Q: What chemical problem does this site on a fasciclin domain-containing protein from Actinoplanes pose?

A: Its helices and loops mix aromatic rings and prolines with acids and bases, so a binder must cover greasy patches while accommodating the charges beside them. All structures and binding outcomes here are computed, not measured.

Q: The target is: MAVVVSTALYGCVTQRVDTRVSTASPPAEVIPKESVCDTEALAPATLTNLRLMAKKSAGTALEENFDYSMMGDVLRLTGARSEVDSMQEATIIVPSNRAFADMGPERYFDLSKNSKKSRVLLDASIIPQRLSSREIVGRHETIGHGTISGSAENGSVVVNRARIICSDIQTLNATIHIVEKMME

The starting minibinder is: QKKKAVWIEFGDDIRFLLYSKDDNAKVVLMAFINKNGKEYPMFLFKTEKTPEEVVKELKENREDIIDELKGMDEEKIAKKLKKLLRKYLKER

Co-folded model of the target and the binder:
């Protein structure tokens, strides 16, 4: 009891949560931040498996979850699932399936046939540190050497002119934020 | 050589946007489902079949496919429909 008390971790025994074993674990918070998702902007099924994603690395989570199937196609085309899964800490900005559909069929066809263009999109979407929706405000360099600029706007966060519609989705190695349109 | 995009209505709630570079090129289908008056993209599907072959297969198997989707919610429809498209449109 005195050595293992879940409710006393932060008060009485005073142990920083981030001293826990962190291999493939979510950020060390007492209460996980709930993902904030705009149900009017997303497919009805998008919200059903958020807790299951926390048990998977980000590349696997994106490839196996229907709700991100079009970004999963980008990962399959690039062969980058294992690379994304092996990142120690990352933030991934993921366009919704609606965002991909709004590109139109011609632009998506060109993307889907061209692994180099898909790789550029993927690399422009990954920040090599783990950032919550609050922490993404400001300027951050991507692994593709571009910039994601986040700002707070009307109770939501906008990155490169794309509004985050589902934030703070946790995976073992990365935080995912879903945007309603392709970043500019 | 002319790019083609056409809508295919598929039952009351589903439609596909069929895209091909020309009449003999590979097809990309964008699948959409309507729920409560709003349309949601479900998935993309690529096949080696021509546009004509895709339309023929969808037409010939429409009732069987729709029957297998009866009573499902949109998540199950998306998963089942993609599996059925693999069956009828076969990828090489």
């Amino acid at each position: 009891m005195a050595v293992v008390v879940s409710t006393a971790l932060y008060g009485c025994v005073t142990q920083r949560v981030d001293t826990r074993v962190s291999t493939a674990s979510p950020p060390a918070e007492v209460i996980p931040k709930e993902s904030v998702c705009d149900t009017e902007a997303l497919a009805p099924a998008t919200l059903t498996n958020l807790r299951l994603m926390a048990k998977k690395s980000a590349g696997t989570a994106l490839e196996e979850n229907f709700d991100y199937s079009m970004m999963g196609d980008v990962l399959r085309l690039t062969g980058a699932r294992s690379e994304v899964d092996s990142m120690q800490e990352a933030t991934i900005i993921v366009p919704s399936n609606r965002a991909f559909a709004d590109m139109g069929p011609e632009r998506y066809f060109d993307l889907s046939k061209n692994s180099k263009k898909s790789r550029v999109l993927l690399d422009a979407s990954i920040i090599p540190q783990r950032l919550s929706s609050r922490e993404i405000v400001g300027r951050h360099e991507t692994i593709g050497h571009g910039t994601i600029s986040g700002s707070a706007e009307n109770g939501s966060v906008v990155v490169n002119r794309a509004r985050i519609i589902c934030s703070d989705i946790q995976t073992l190695n990365a935080t995912i934020h879903i945007v309603e349109k392709m970043m500019e | 050589q002319k790019k083609k995009a056409v809508w295919i209505e598929f039952g009351d709630d589903i439609r596909f946007l069929l895209y091909s570079k020309d009449d003999n090129a590979k097809v990309v289908l964008m699948a959409f489902i309507n729920k409560n008056g709003k349309e949601y993209p479900m998935f993309l599907f690529k096949t080696e079949k021509t546009p004509e072959e895709v339309v023929k297969e969808l037409k010939e198997n429409r009732e069987d496919i729709i029957d297998e989707l009866k009573g499902m919610d949109e998540e199950k429809i998306a998963k089942k429909l993609k599996k059925l498209l693999r069956k009828y449109l076969k990828e090489r």

Binder E75, on helix 2, grazes target N49. What does E75Q do to predicted affinity?

A: It raises it, and Q75 is carried forward. In a shifted pose, the glutamine hydrogen-bonds to target N49 and packs on F66. A neutral amide probably suits the ring's surroundings better than a charge.

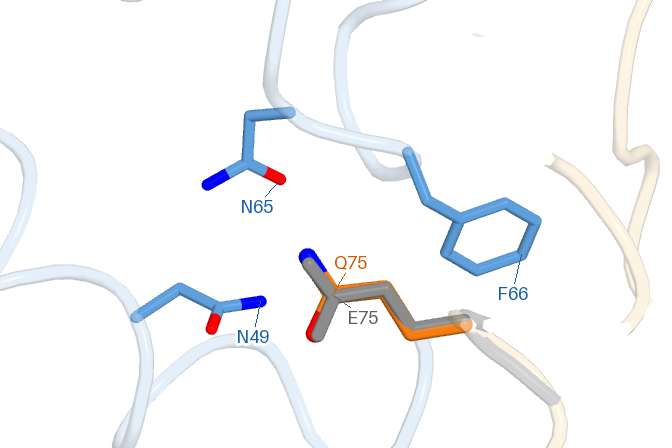
E75Q near target N49, N65 and F66, with the old side chain gray, the new one orange and target residues blue. Throughout, dashed lines are the polar contacts of just the one model drawn; the discussion ignores those that don't recur across predictions.

Q: Binder E9 pairs backbones with target V4, while K38 and K59 brush target E40 and A2. Tell me what E9N, K38E and K59Q do together.

A: They lower predicted affinity sharply, leaving no reliable pose. Binder E38 might repel target E40, but no single change can be blamed.

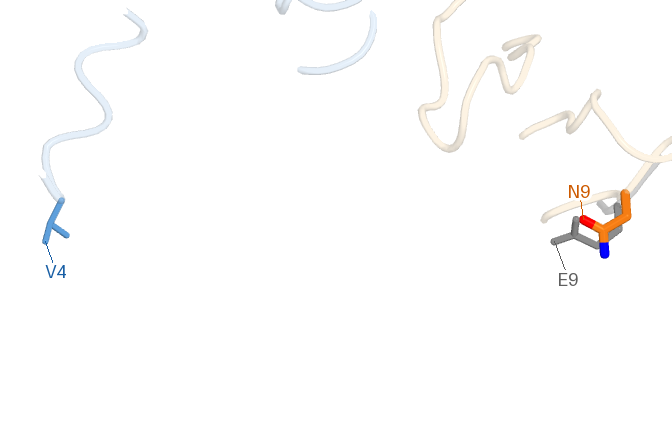
E9N beside target V4.

Q: Binder F43, on strand 4, lightly touches target S69 and M70. What would you anticipate from F43L?

A: A steep predicted decline, with no trustworthy placement. Such light contacts hardly explain it; the ring may support the binder's own structure.

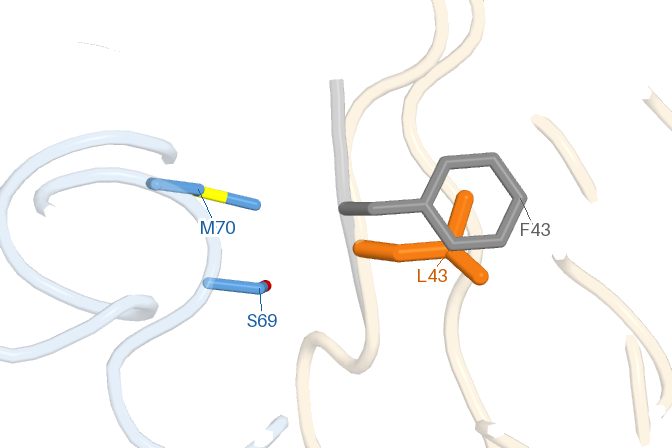
F43L with target S69 and M70.

Q: Binder N24, in a loop, has no stable target contact. Where does N24D land relative to the best design so far?

A: On par in the predictions, and it is not kept. The pose shifts and the aspartate skims target F109 and K113, apparently too lightly to matter.

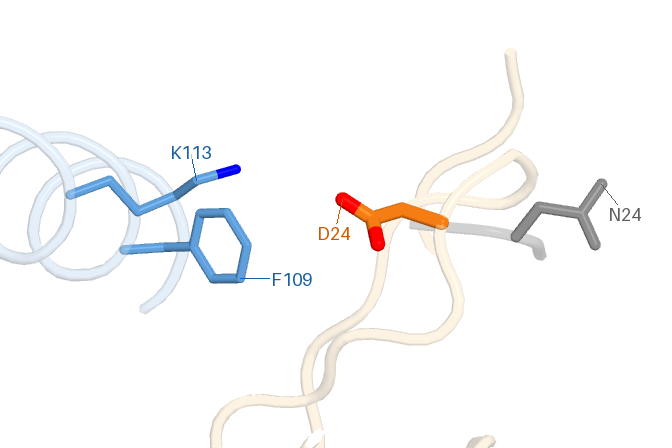
N24D with target F109 and K113.

Q: Binder K21, on strand 2, sits near the like charge of target K113. What does K21F do to affinity?

A: Predicted affinity rises, and F21 stays. The pose adjusts, and the ring packs on target P105, E106 and F109. Replacing a repelled charge with a broad nonpolar face is the likely benefit.

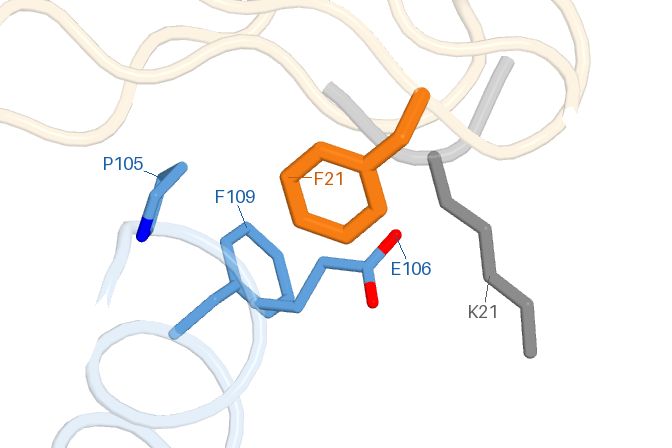
K21F with target P105, E106 and F109.

Q: Binder K26, on strand 3, rests on target F109 and is now near K113 too. Tell me what K26V does.

A: It lowers predicted affinity. Valine still meets target F109, but binder V28, L44 and K46 lose packing on target P105, M70 and S112, respectively. Those losses may outweigh any relief from repulsion.

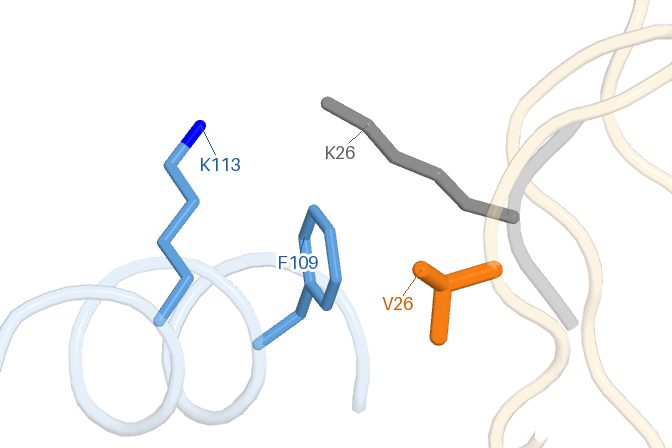
K26V with target F109 and K113.

Q: Binder N24 makes no lasting contact, F32 grazes target R98, and L44 packs on target M70 and Y108. What would you expect from N24D, F32Y and L44V together?

A: A predicted improvement, and all three are carried forward. D24 still has no steady partner, Y32 brushes target R98 and A101, and V44 retains leucine's partners. The pose shifts, bringing binder K79 onto target F66. N24D alone was neutral earlier, but the credit here cannot be assigned.

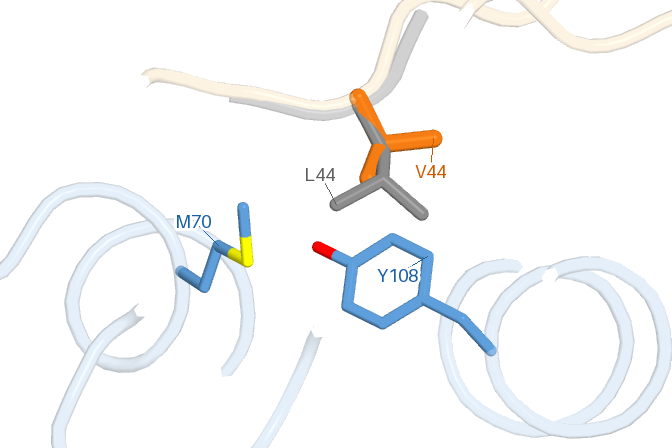
L44V with target M70 and Y108.

Q: Binder F10, on strand 1, has no steady target contact. Where does F10E land?

A: Far below the best design so far, by prediction. Glutamate finds no partner either, but the pose moves and binder Y19 loses target E106. Perhaps the charge disturbs the binder's own hydrophobic packing.

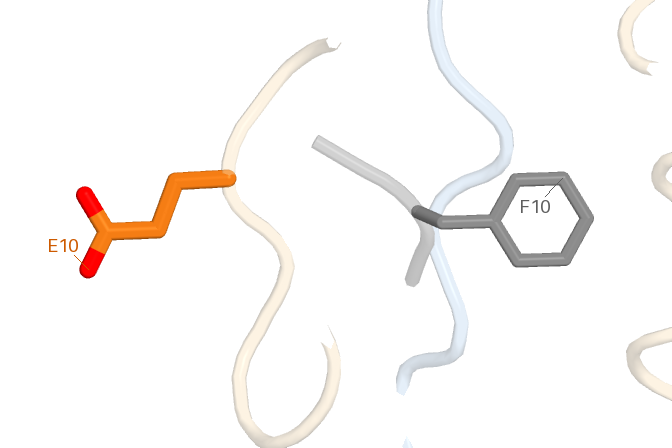
F10E, with no target residue close enough to draw.

Q: Binder K3, in a loop, forms a salt bridge with target E106. What does K3T do to affinity?

A: Predicted affinity falls. The pose shifts and threonine makes no stable contact, presumably because it lacks lysine's reach and charge.

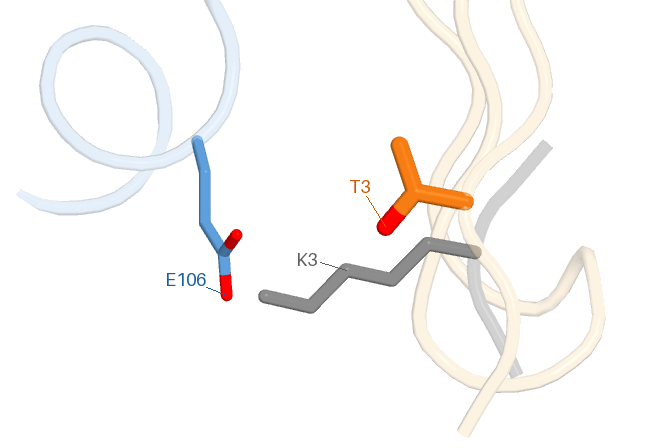
K3T with target E106.

Q: Binder F10 and N34 lack steady target contacts, while E39 hydrogen-bonds to target R98 through backbone. Tell me what F10E, N34E and E39D do.

A: They greatly lower predicted affinity. D39 keeps that bond and the other two remain unpartnered, but the pose shifts and binder Y19 again loses target E106. F10E alone was very costly, so it could account for this.

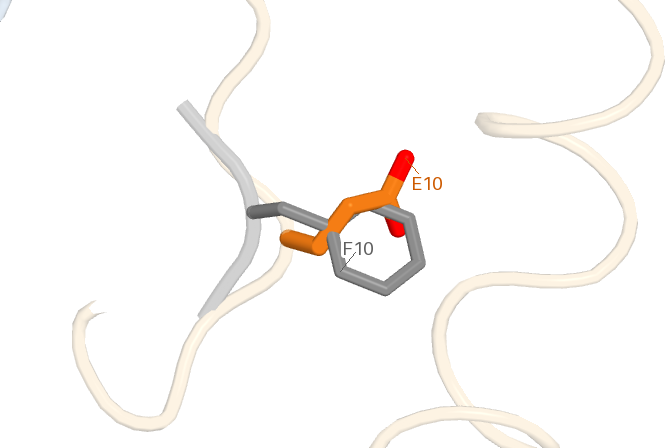
F10E, with no target residue within drawing range.

Q: Binder K79, on helix 2, lies against target F66. What would you anticipate from K79R?

A: Essentially no predicted change, so lysine stays. Arginine keeps the packing and adds a hydrogen bond to the backbone of target E64, which may merely replace bonds to water.

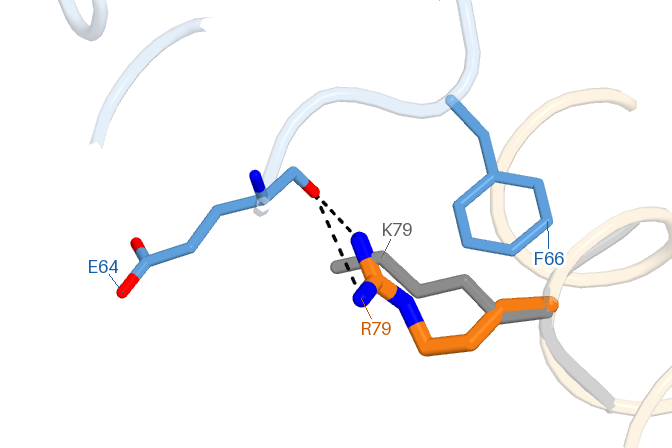
K79R with target E64 and F66.

Q: Binder M30, on strand 3, covers target A101 and P105. Where does M30L land?

A: Far lower in the predictions. Leucine retains target A101 but loses P105, and binder Q75 comes off target F66. Methionine's longer, unbranched chain seems needed to span the patch.

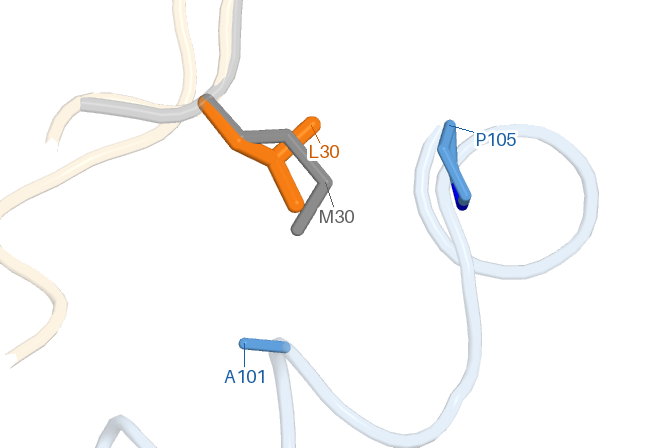
M30L with target A101 and P105.

Q: Binder F43 now packs on target F66. What does F43G do to affinity?

A: Predicted affinity plunges, and no dependable pose emerges. Glycine removes the ring and may loosen the strand. Since leucine also fared badly, a greasy side chain alone seems insufficient.

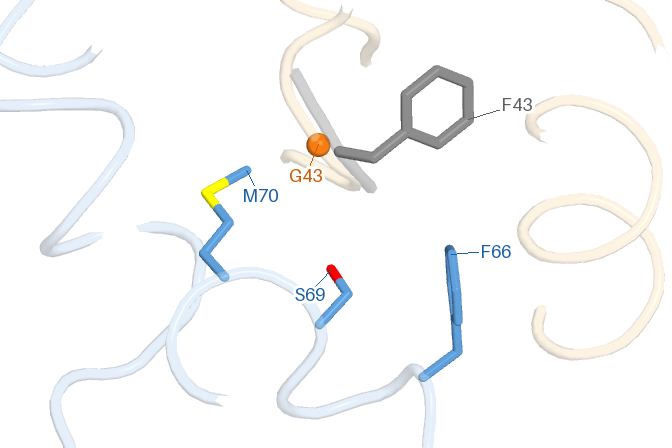
F43G with target F66, S69 and M70.

Q: Binder K3 and K38 form salt bridges with target E106 and E40, respectively. Binder Y19 packs on target P105 and hydrogen-bonds to E106. Tell me what K3L, Y19E and K38A do.

A: They sharply lower predicted affinity, leaving the placement uncertain. Both bridging charges disappear and an acid replaces a partner of target E106; any of these could contribute.

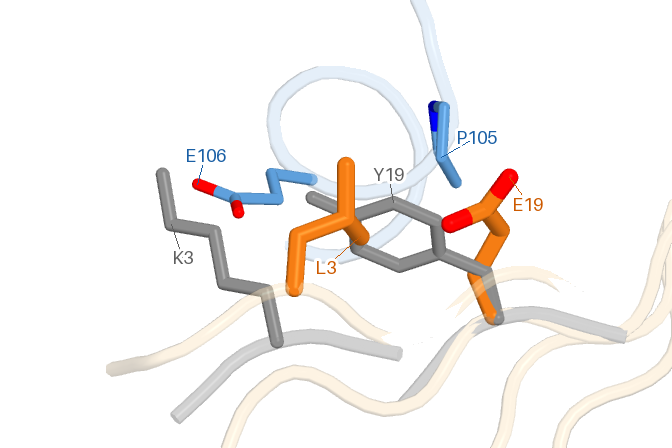
Y19E and K3L with target P105 and E106.

Q: Binder F43 and Q75 touch target F66, with Q75 also hydrogen-bonding to target N49 and N65. Binder V44 meets target M70 and Y108. What would you expect from F43V, V44L and Q75M?

A: A large predicted decline. In a shifted pose, V43 only grazes target M70, L44 keeps valine's partners, and M75 packs on target N65, F66 and D67 without the hydrogen bonds. Losing the binder's ring at 43 is a plausible cause, though not isolated here.

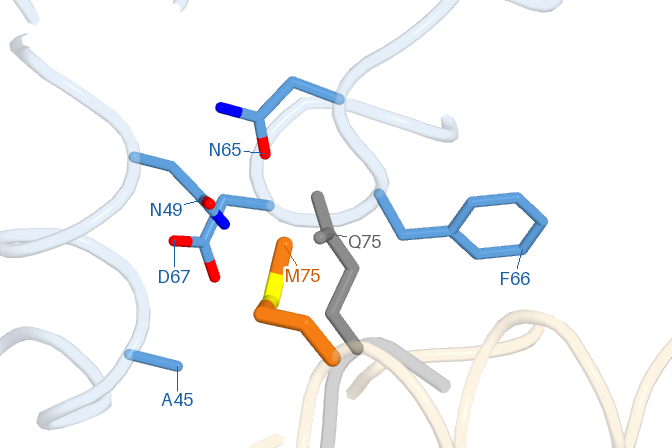
Q75M with target A45, N49, N65, F66 and D67.

Q: Binder E74, on helix 2, packs on target A45. Where does E74D land?

A: About level in the predictions, so glutamate stays. The shorter aspartate just brushes target P44, suggesting that the original contact contributes little.

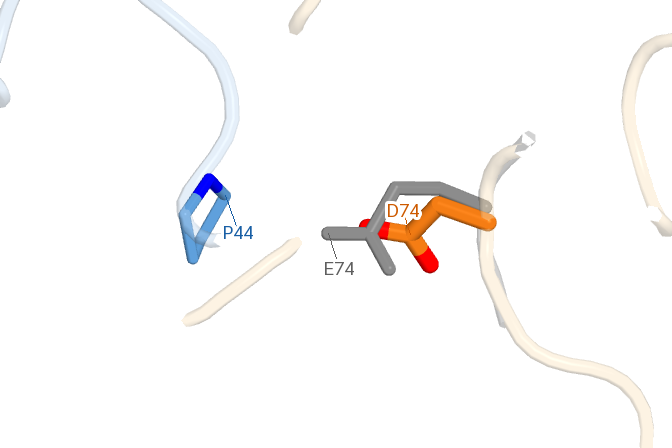
E74D with target P44.

Q: Binder Y19 touches target P105 and E106, F21 touches target E106 and F109, and F43 touches target F66. What do Y19R, F21I and F43I do to affinity?

A: Predicted affinity drops steeply, with no credible pose. Three aromatic rings go at once, probably costing much packing, but their shares cannot be separated.

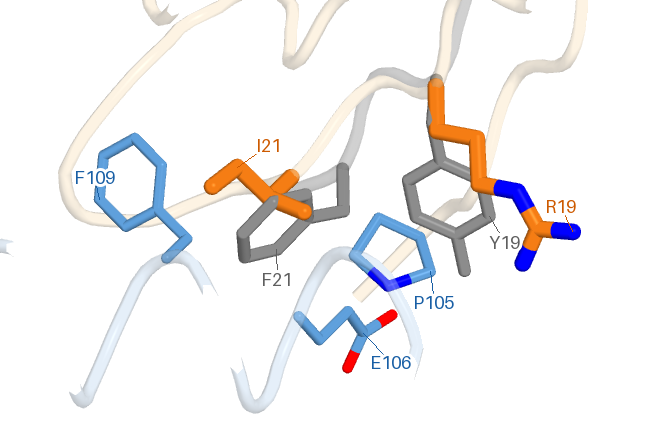
F21I and Y19R with target P105, E106 and F109.

Q: Binder K79 still rests on target F66. Tell me what K79W does.

A: It leaves predicted affinity about unchanged and is not kept. The pose shifts, and tryptophan also packs on target F66. Lysine, arginine and tryptophan apparently all supply enough surface there.

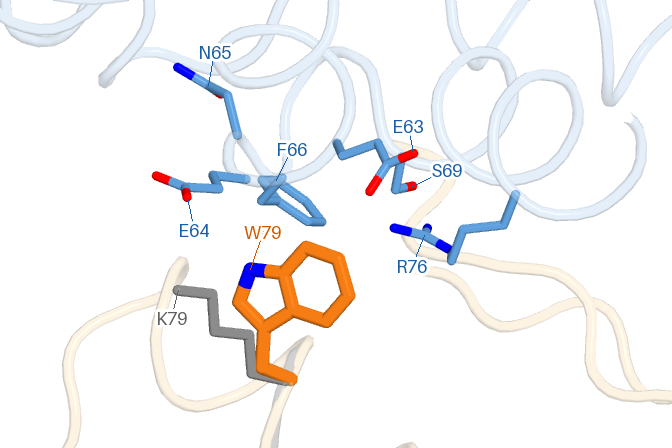
K79W with target F66 and its neighbours E63, E64, N65, S69 and R76.

Q: Which design comes out best overall?

A: The one carrying K21F, N24D, F32Y, L44V and E75Q. It is predicted to bind far better than the start, with a confidently modelled interface.

Its sequence is: QKKKAVWIEFGDDIRFLLYSFDDDAKVVLMAYINKNGKEYPMFVFKTEKTPEEVVKELKENREDIIDELKGMDEQKIAKKLKKLLRKYLKER

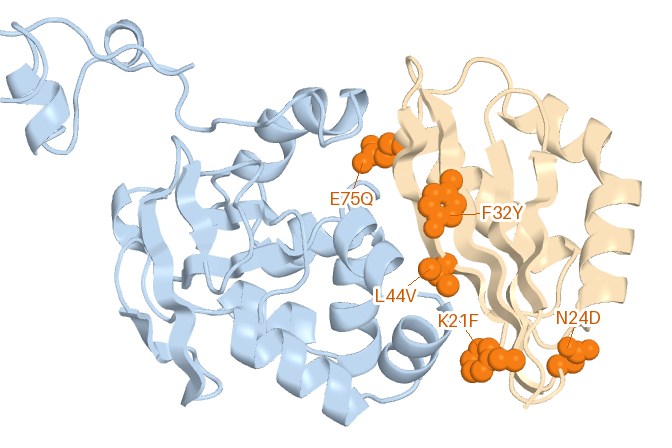
The final complex, with the target pale blue, the binder pale orange and side chains that differ from the start as orange spheres.

Q: What does this target want from a binder?

A: The predictions favor broad nonpolar cover over target A101, P105 and F109, supplied by binder M30, Y19, F21 and V28. Target E106 suits a long positive side chain at binder position 3, and also takes a hydrogen bond from Y19.

Around target F66, they favor phenylalanine at binder 43 and a neutral amide at 75 that reaches target N49 and N65. Binder strand 4 adds backbone hydrogen bonds to target R98 and S69, and its V44 covers target M70 and Y108. Binder positions 24, 74 and 79 tolerate the alternatives tried.

The predictions argue against shortening binder K3 or K26, swapping M30 for leucine, or removing the ring at 43. They also disfavor an acid in place of binder F10, even though that residue has no steady contact with the target.